Engineer: What surface does the binder cover, and what are we judging it by? The target is an HPt domain-containing protein from Brevundimonas, and the binder is a 65-residue minibinder.

Target: MKPDPLAPLRTKFRERTIDDAQRLRDAAAAGDRGRPDAERIVHGLAGSAGMFGFEDLGDAAGALDRRFAERNPPSREEILALAARIERALGRHS

Starting design: PFPDRPLSPEEVRRYIAEGVRAYGADDPRLDDYYYRLKQALKRAGASPEERREAARTALEVVAAQ

Backbone model:
């Protein structure tokens, strides 16, 4: 079995991304004050999730990231849906 | 740190190498660098799988001891 040099990075990605689900919920609750945090988290997921094997999550994040880029930010409900998607993908899935 | 113009995948890979040296391979600030690599590869016509593989390869060079 050959070593996987990305395994430690994947582990770190999983840990921080679970935390990010809660941060997205907090950002949605904060309205305009939470939008910069939501944008930062969404952008990061769009960049990295697919490379660590979470392609569907990365695609979902990418769609929302385009909304921020178009100055048409996602709704609160859309942010919460992304948070729920993270929780389903990372919380209990094997 | 990134110019306001489209970058080639090779240019972005140089920035990734610099970012890993500056911040460590596990730093979330690198997520923007990975995003930029995906966009550069998409402009170059790479498939989603090719984009993921290229970014993975770039990280493997610096993540392997």

Analyst: It covers a mostly helical patch where leucine and methionine side chains lie near small glycines, among charged and polar residues. All structures and binding effects here, however plausible, are computed rather than measured. Each design is compared with the reference, meaning the best so far, and residues are the binder's unless I assign them to the target.

Engineer: After Ala25Pro, does the binder attach better than before?

Analyst: Yes, it is predicted to attach better. In this loop, alanine rests against target Leu9, whereas proline only grazes it. Leu59 gains contact with target Phe52 and Val62 with target Leu9, although Asp26 loses its salt bridge to target Lys12. Proline may stiffen the loop in a way that helps helix 3 settle. This becomes the reference.

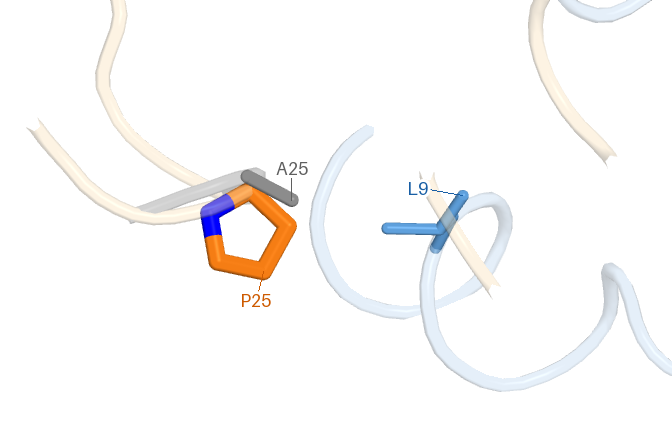
Ala25Pro beside target Leu9, with the old side chain gray, the new one orange and the target blue. Dashes in these pictures mark polar contacts in a single prediction; only those that persist from model to model count as bonds in the text.

Engineer: Is binding preserved with Leu7Ser?

Analyst: No, predicted binding is reduced. Neither side chain at this loop position steadily touches the target. Val62 loses target Leu9 while other contacts form, so the cause is unclear. The reference stands.

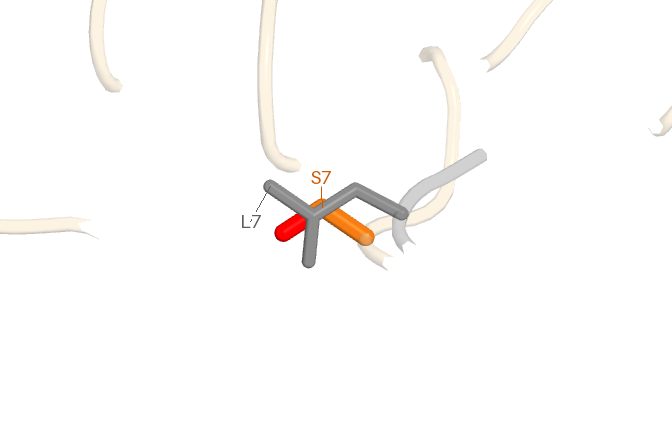
Leu7Ser, with no target residue close enough to draw.

Engineer: Is Val62Leu a poorer binder than the reference?

Analyst: Yes, it is modelled as poorer and is set aside. Valine in helix 3 lies against target Leu9, and leucine loses that contact despite being longer. Valine's compact, branched shape may fit better.

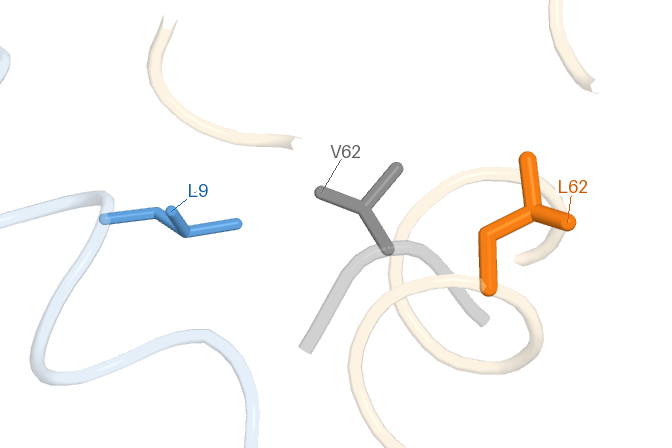
Val62Leu with target Leu9.

Engineer: If the reference acquires Leu37Tyr + Leu59Phe, which way does binding move?

Analyst: Sharply downward, the prediction says. In the reference, Leu37 in helix 2 brushes target Met51, and Leu59 in helix 3 nestles among target Leu6, Met51 and Phe52. The variant cannot be placed reliably. A rigid ring at 59 might crowd that hydrophobic cluster, but neither substitution is isolated.

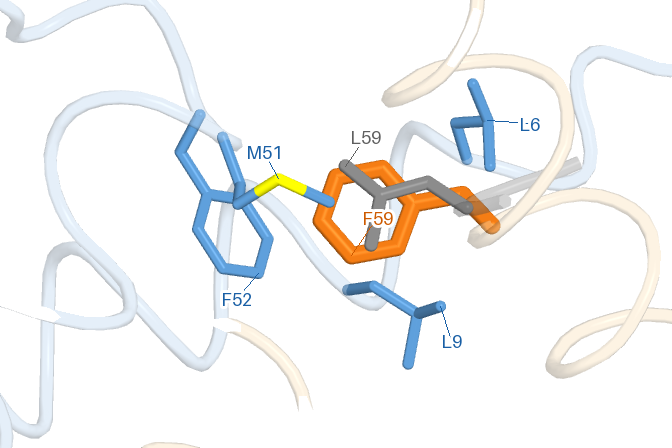
Leu59Phe with target Leu6, Leu9, Met51 and Phe52.

Engineer: Does Ala55Gly make the binder attach better?

Analyst: No, it is expected to attach less well. Alanine's methyl group in helix 3 meets target Met51, which glycine hardly reaches. Glycine may also loosen the helix, and alanine stays.

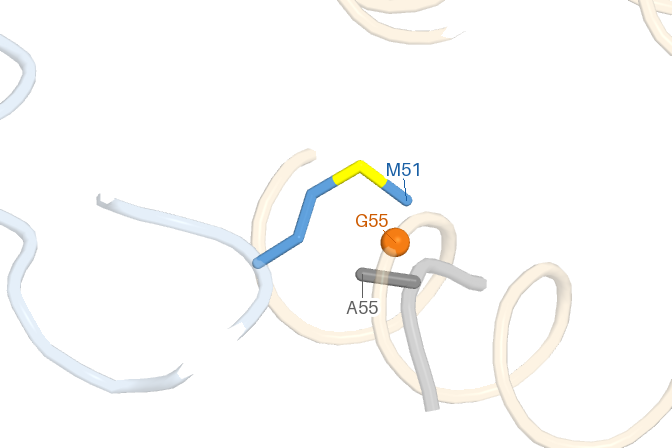
Ala55Gly with target Met51.

Engineer: Does Lys38Leu preserve binding?

Analyst: No, computed binding is greatly reduced. Lys38 in helix 2 only skims target Ala46 and Gly58, yet with leucine no dependable arrangement emerges. Target Asp59 is nearby, so losing the positive charge may matter more than those light contacts suggest.

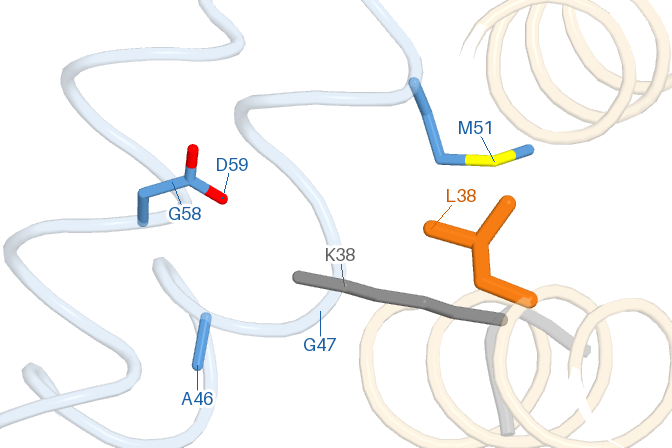
Lys38Leu laid onto the reference pose, with target Ala46, Gly58 and Asp59.

Engineer: Is Tyr34Met + Tyr35His + Val62Ile a poorer binder?

Analyst: Yes, far poorer in the prediction, with its position on the target uncertain. In the reference's helix 2, Tyr34 covers target Ser48 and Met51, and Tyr35 covers target His43 and Gly47, while Val62 meets target Leu9. Losing the broad tyrosine rings is a plausible cause, though the effects cannot be separated.

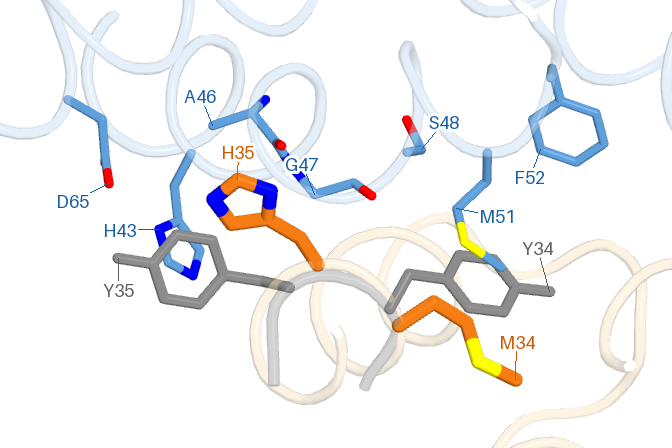
Tyr34Met + Tyr35His laid onto the reference pose, with target His43, Gly47, Ser48 and Met51.

Engineer: Where would binding go with Tyr34Ser alone?

Analyst: Steeply downward, by prediction. The ring that lies over target Ser48 and Met51 is gone, and no trustworthy pose remains. Serine keeps a hydroxyl, so tyrosine's reach and aromatic surface probably supply the fit.

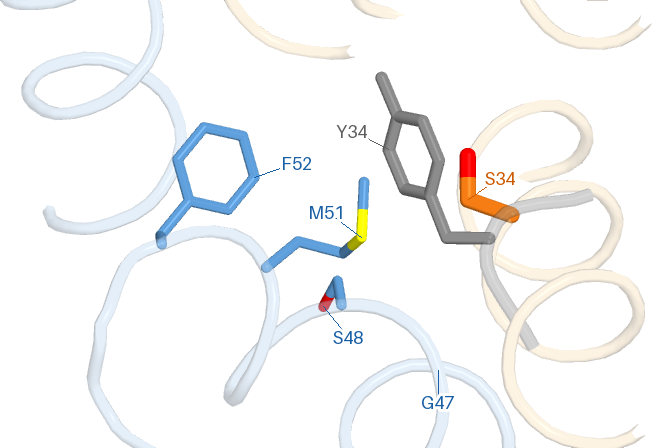
Tyr34Ser laid onto the reference pose, with target Gly47, Ser48, Met51 and Phe52.

Engineer: Does the binder attach better after Tyr34Val + Arg52Gln + Leu59Tyr?

Analyst: No, it is predicted to attach far less well, and its placement is unreliable. This removes the ring at 34, neutralizes the helix 3 arginine that pairs with target Glu55, and puts a larger, more polar residue by target Leu6, Met51 and Phe52. Any of these could hurt.

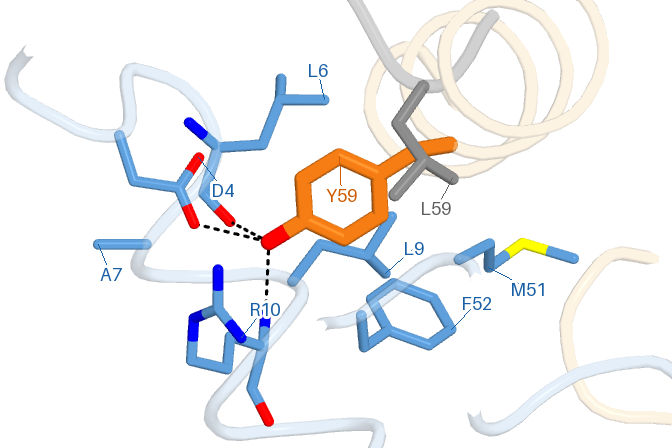
Leu59Tyr with nearby target residues including Leu6, Leu9, Met51 and Phe52.

Engineer: Is binding preserved with Thr57Ser?

Analyst: Preserved and improved, as modelled, so this becomes the reference. Neither residue at this helix 3 position has lasting target contact. Leu37 now leans on target Met51, while Pro28 loses target Arg16 and Asp31 loses target Ser48. The benefit seems indirect, perhaps a small shift in seating.

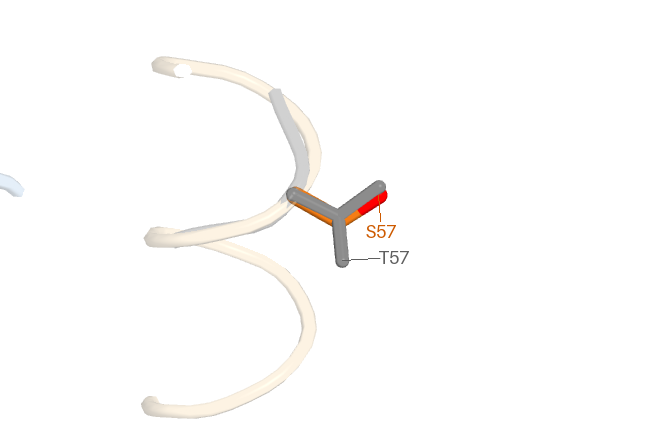
Thr57Ser, with no target residue near enough to show.

Engineer: Is Asp32Met + Tyr35Ala poorer than the reference?

Analyst: Yes, its predicted binding is much poorer, with no convincing pose. Asp32 in helix 2 hydrogen-bonds to target His43, and Tyr35 lies across target His43, Ala46 and Gly47. Methionine is a poor hydrogen-bond partner and alanine covers little surface, so either loss could be responsible.

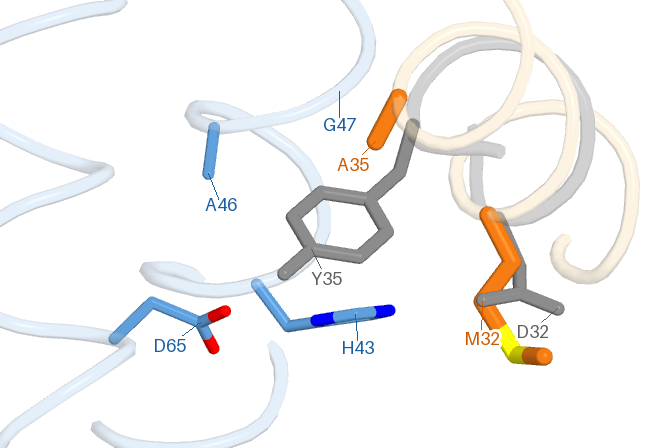
Asp32Met + Tyr35Ala laid onto the reference pose, with target His43, Ala46, Gly47 and Asp65.

Engineer: Suppose the reference acquires Pro25Ala + Asp32Tyr + Arg56Ala. Which way does binding move?

Analyst: Far downward is the expectation, and the binder's position is unresolved. This undoes the proline near target Leu9, replaces the aspartate bonded to target His43, and trims a helix 3 arginine that grazes target Leu6. The blame cannot be divided among them.

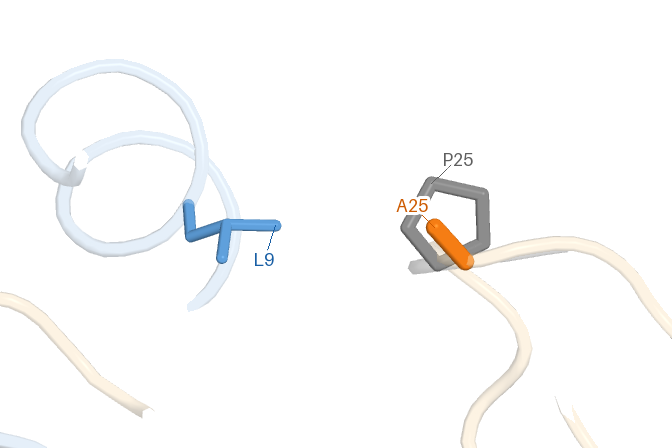
Pro25Ala laid onto the reference pose, with target Leu9.

Engineer: Does Glu53Arg make it attach better?

Analyst: Yes, computed attachment improves, and this is the new reference. Position 53 in helix 3 has no stable target contact before or after. Reversing its charge might alter the electrostatics favorably, but the contacts do not explain the gain.

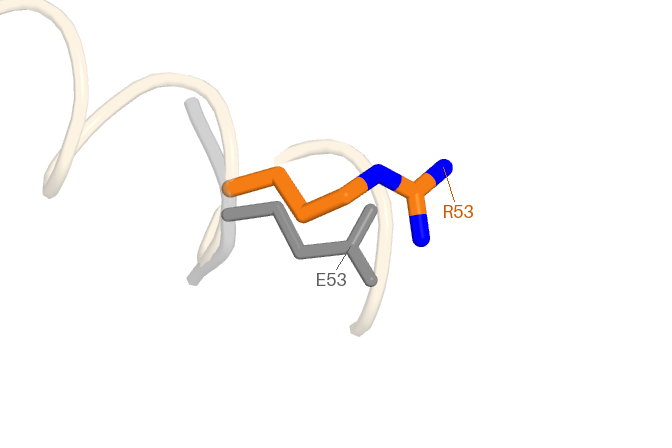
Glu53Arg, with no target residue within drawing range.

Engineer: Is binding preserved with Tyr34Trp?

Analyst: No, it is predicted to fall a long way. Tyrosine spans target Gly47, Ser48 and Met51, and tryptophan keeps only the methionine. Leu37 also loses target Met51, and Val62 loses target Leu9. Being aromatic is apparently not enough, as the larger ring may keep the surfaces from closing.

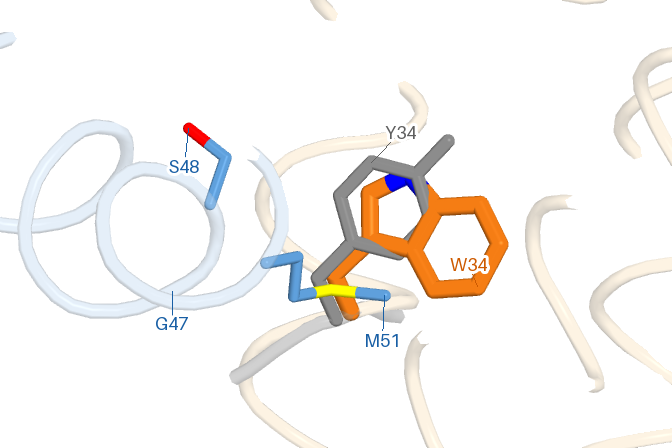
Tyr34Trp with target Gly47, Ser48 and Met51.

Engineer: Is Arg13Leu a poorer binder?

Analyst: No, it is modelled as about equivalent. Neither residue at this helix 1 position holds a target contact, which fits the flat result. The substitution is not carried forward from this design.

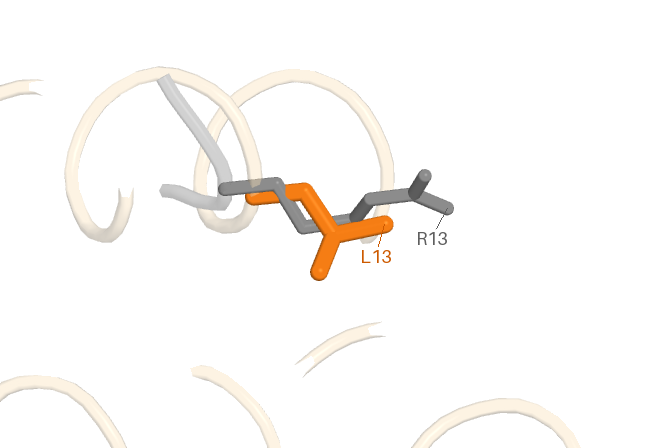
Arg13Leu, with no target residue close enough to draw.

Engineer: Which direction would Pro25Ala + Ala55Gly take binding?

Analyst: Strongly downward, in the prediction. Position 25 brushes target Leu9 either way, but glycine gives up most of the contact with target Met51. Leu37 loses that methionine too, and Tyr34 slips off target Gly47 and Ser48. Earlier single substitutions favor both Pro25 and Ala55, so both changes probably contribute.

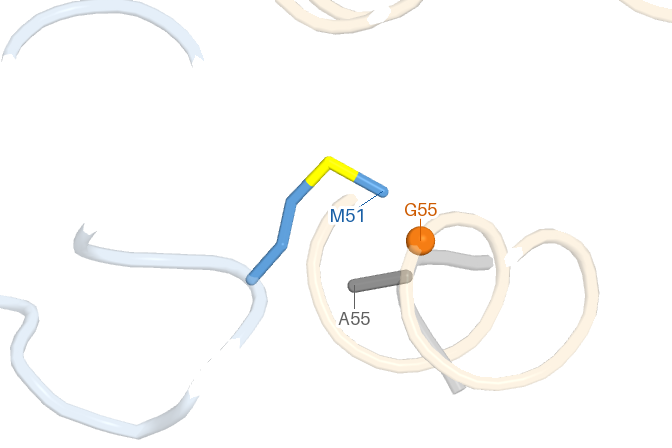
Ala55Gly with target Met51.

Engineer: Does the binder attach better after Gly19Ala + Val20Ala + Leu37Tyr?

Analyst: Yes, it is predicted to, and all three join the reference. Positions 19 and 20 in helix 1 make no regular target contact in either form. Tyr37 keeps leucine's contact with target Met51, and Glu60 gains target Leu6. Aromatic rings suit methionine, and alanine favors helices, but no single substitution earns the credit. Tolerance of Tyr37 here casts suspicion on Leu59Phe in the earlier pair, though the backgrounds differ.

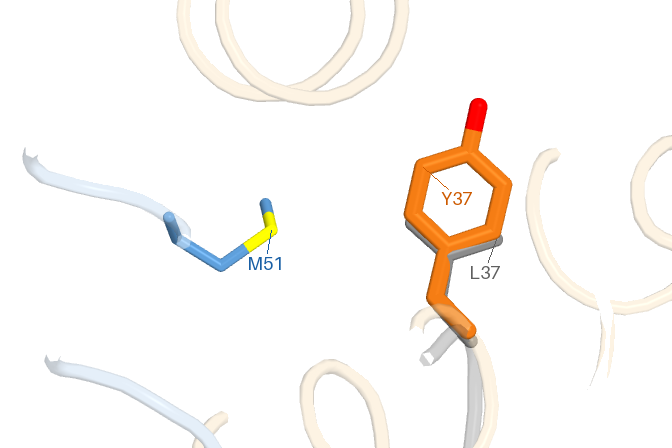
Leu37Tyr with target Met51.

Engineer: Is binding preserved with Leu7Ser + Arg13Leu?

Analyst: Preserved and improved, according to the prediction, so both are kept. Neither position engages the target before or after, although Pro25 now sits against target Leu9. Separately, on earlier references, Leu7Ser is unfavorable and Arg13Leu neutral. Their effect seems to depend on each other or on the surrounding sequence, in a way the contacts leave unexplained.

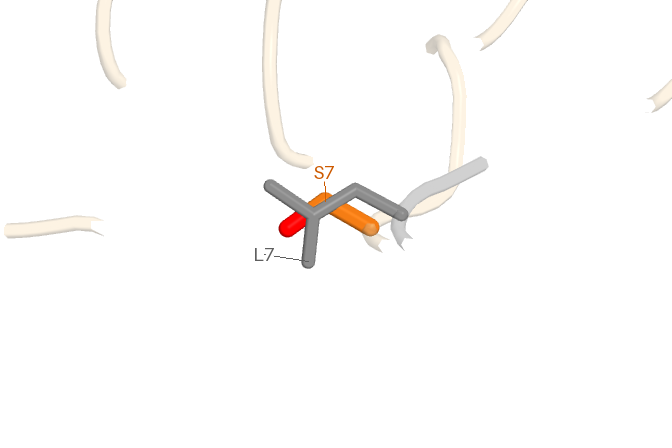
Leu7Ser, with no target residue near enough to show.

Engineer: If the reference acquires Ala55Arg, where does binding go?

Analyst: Sharply downward, as computed, and no reliable complex emerges. Alanine fits closely against target Met51, where a long, charged side chain probably has no room. With glycine also worse, the site seems to suit a methyl group.

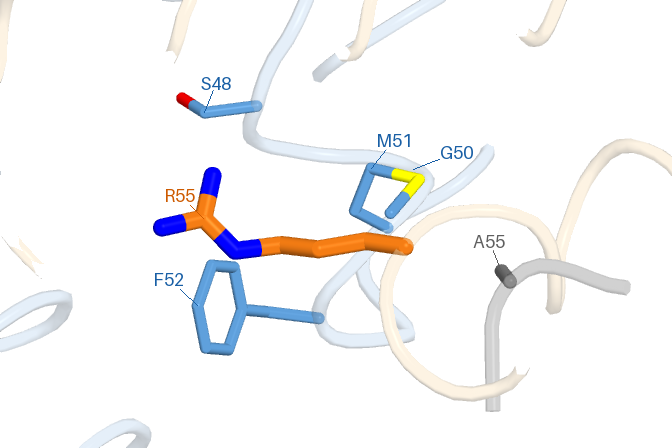
Ala55Arg laid onto the reference pose, with target Ser48, Gly50, Met51 and Phe52.

Engineer: Which design is best overall?

Analyst: The one carrying Leu7Ser + Arg13Leu + Gly19Ala + Val20Ala + Ala25Pro + Leu37Tyr + Glu53Arg + Thr57Ser. It is predicted to bind far better than the start, and its interface is modelled with confidence.

Final design: PFPDRPSSPEEVLRYIAEAARAYGPDDPRLDDYYYRYKQALKRAGASPEERRRAARSALEVVAAQ

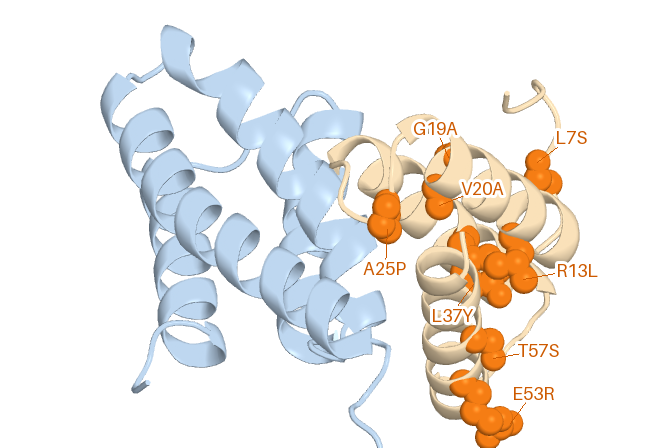
The whole final complex, with the target pale blue, the binder pale orange and side chains that differ from the start as orange spheres.

Engineer: So what does this target want from a binder?

Analyst: The predictions favor a close fit around target Met51, made by Tyr34, Tyr37, a small Ala55 and Leu59. Tyr34 and Tyr35 lay their rings over the small residues around target Gly47. Leu59 also reaches target Leu6 and Phe52, while Pro25 and a compact Val62 meet target Leu9.

Around that core, they favor keeping complementary polar partners: Asp31 with target Arg16, Asp32 with target His43, Lys38 with target Asp59, and Arg52 with target Glu55. Single substitutions support the choices at 25, 34, 38, 55 and 62, whereas the rest of this interface is inferred from contacts or combined changes.

They disfavor serine or tryptophan at 34, glycine or arginine at 55, and leucine at 38 or 62. Aromatics at 59 are suspect, though seen only in combinations. Most retained substitutions lie outside the interface, so the predictions favor preserving the core while varying its surroundings, and judging each change in its current sequence context.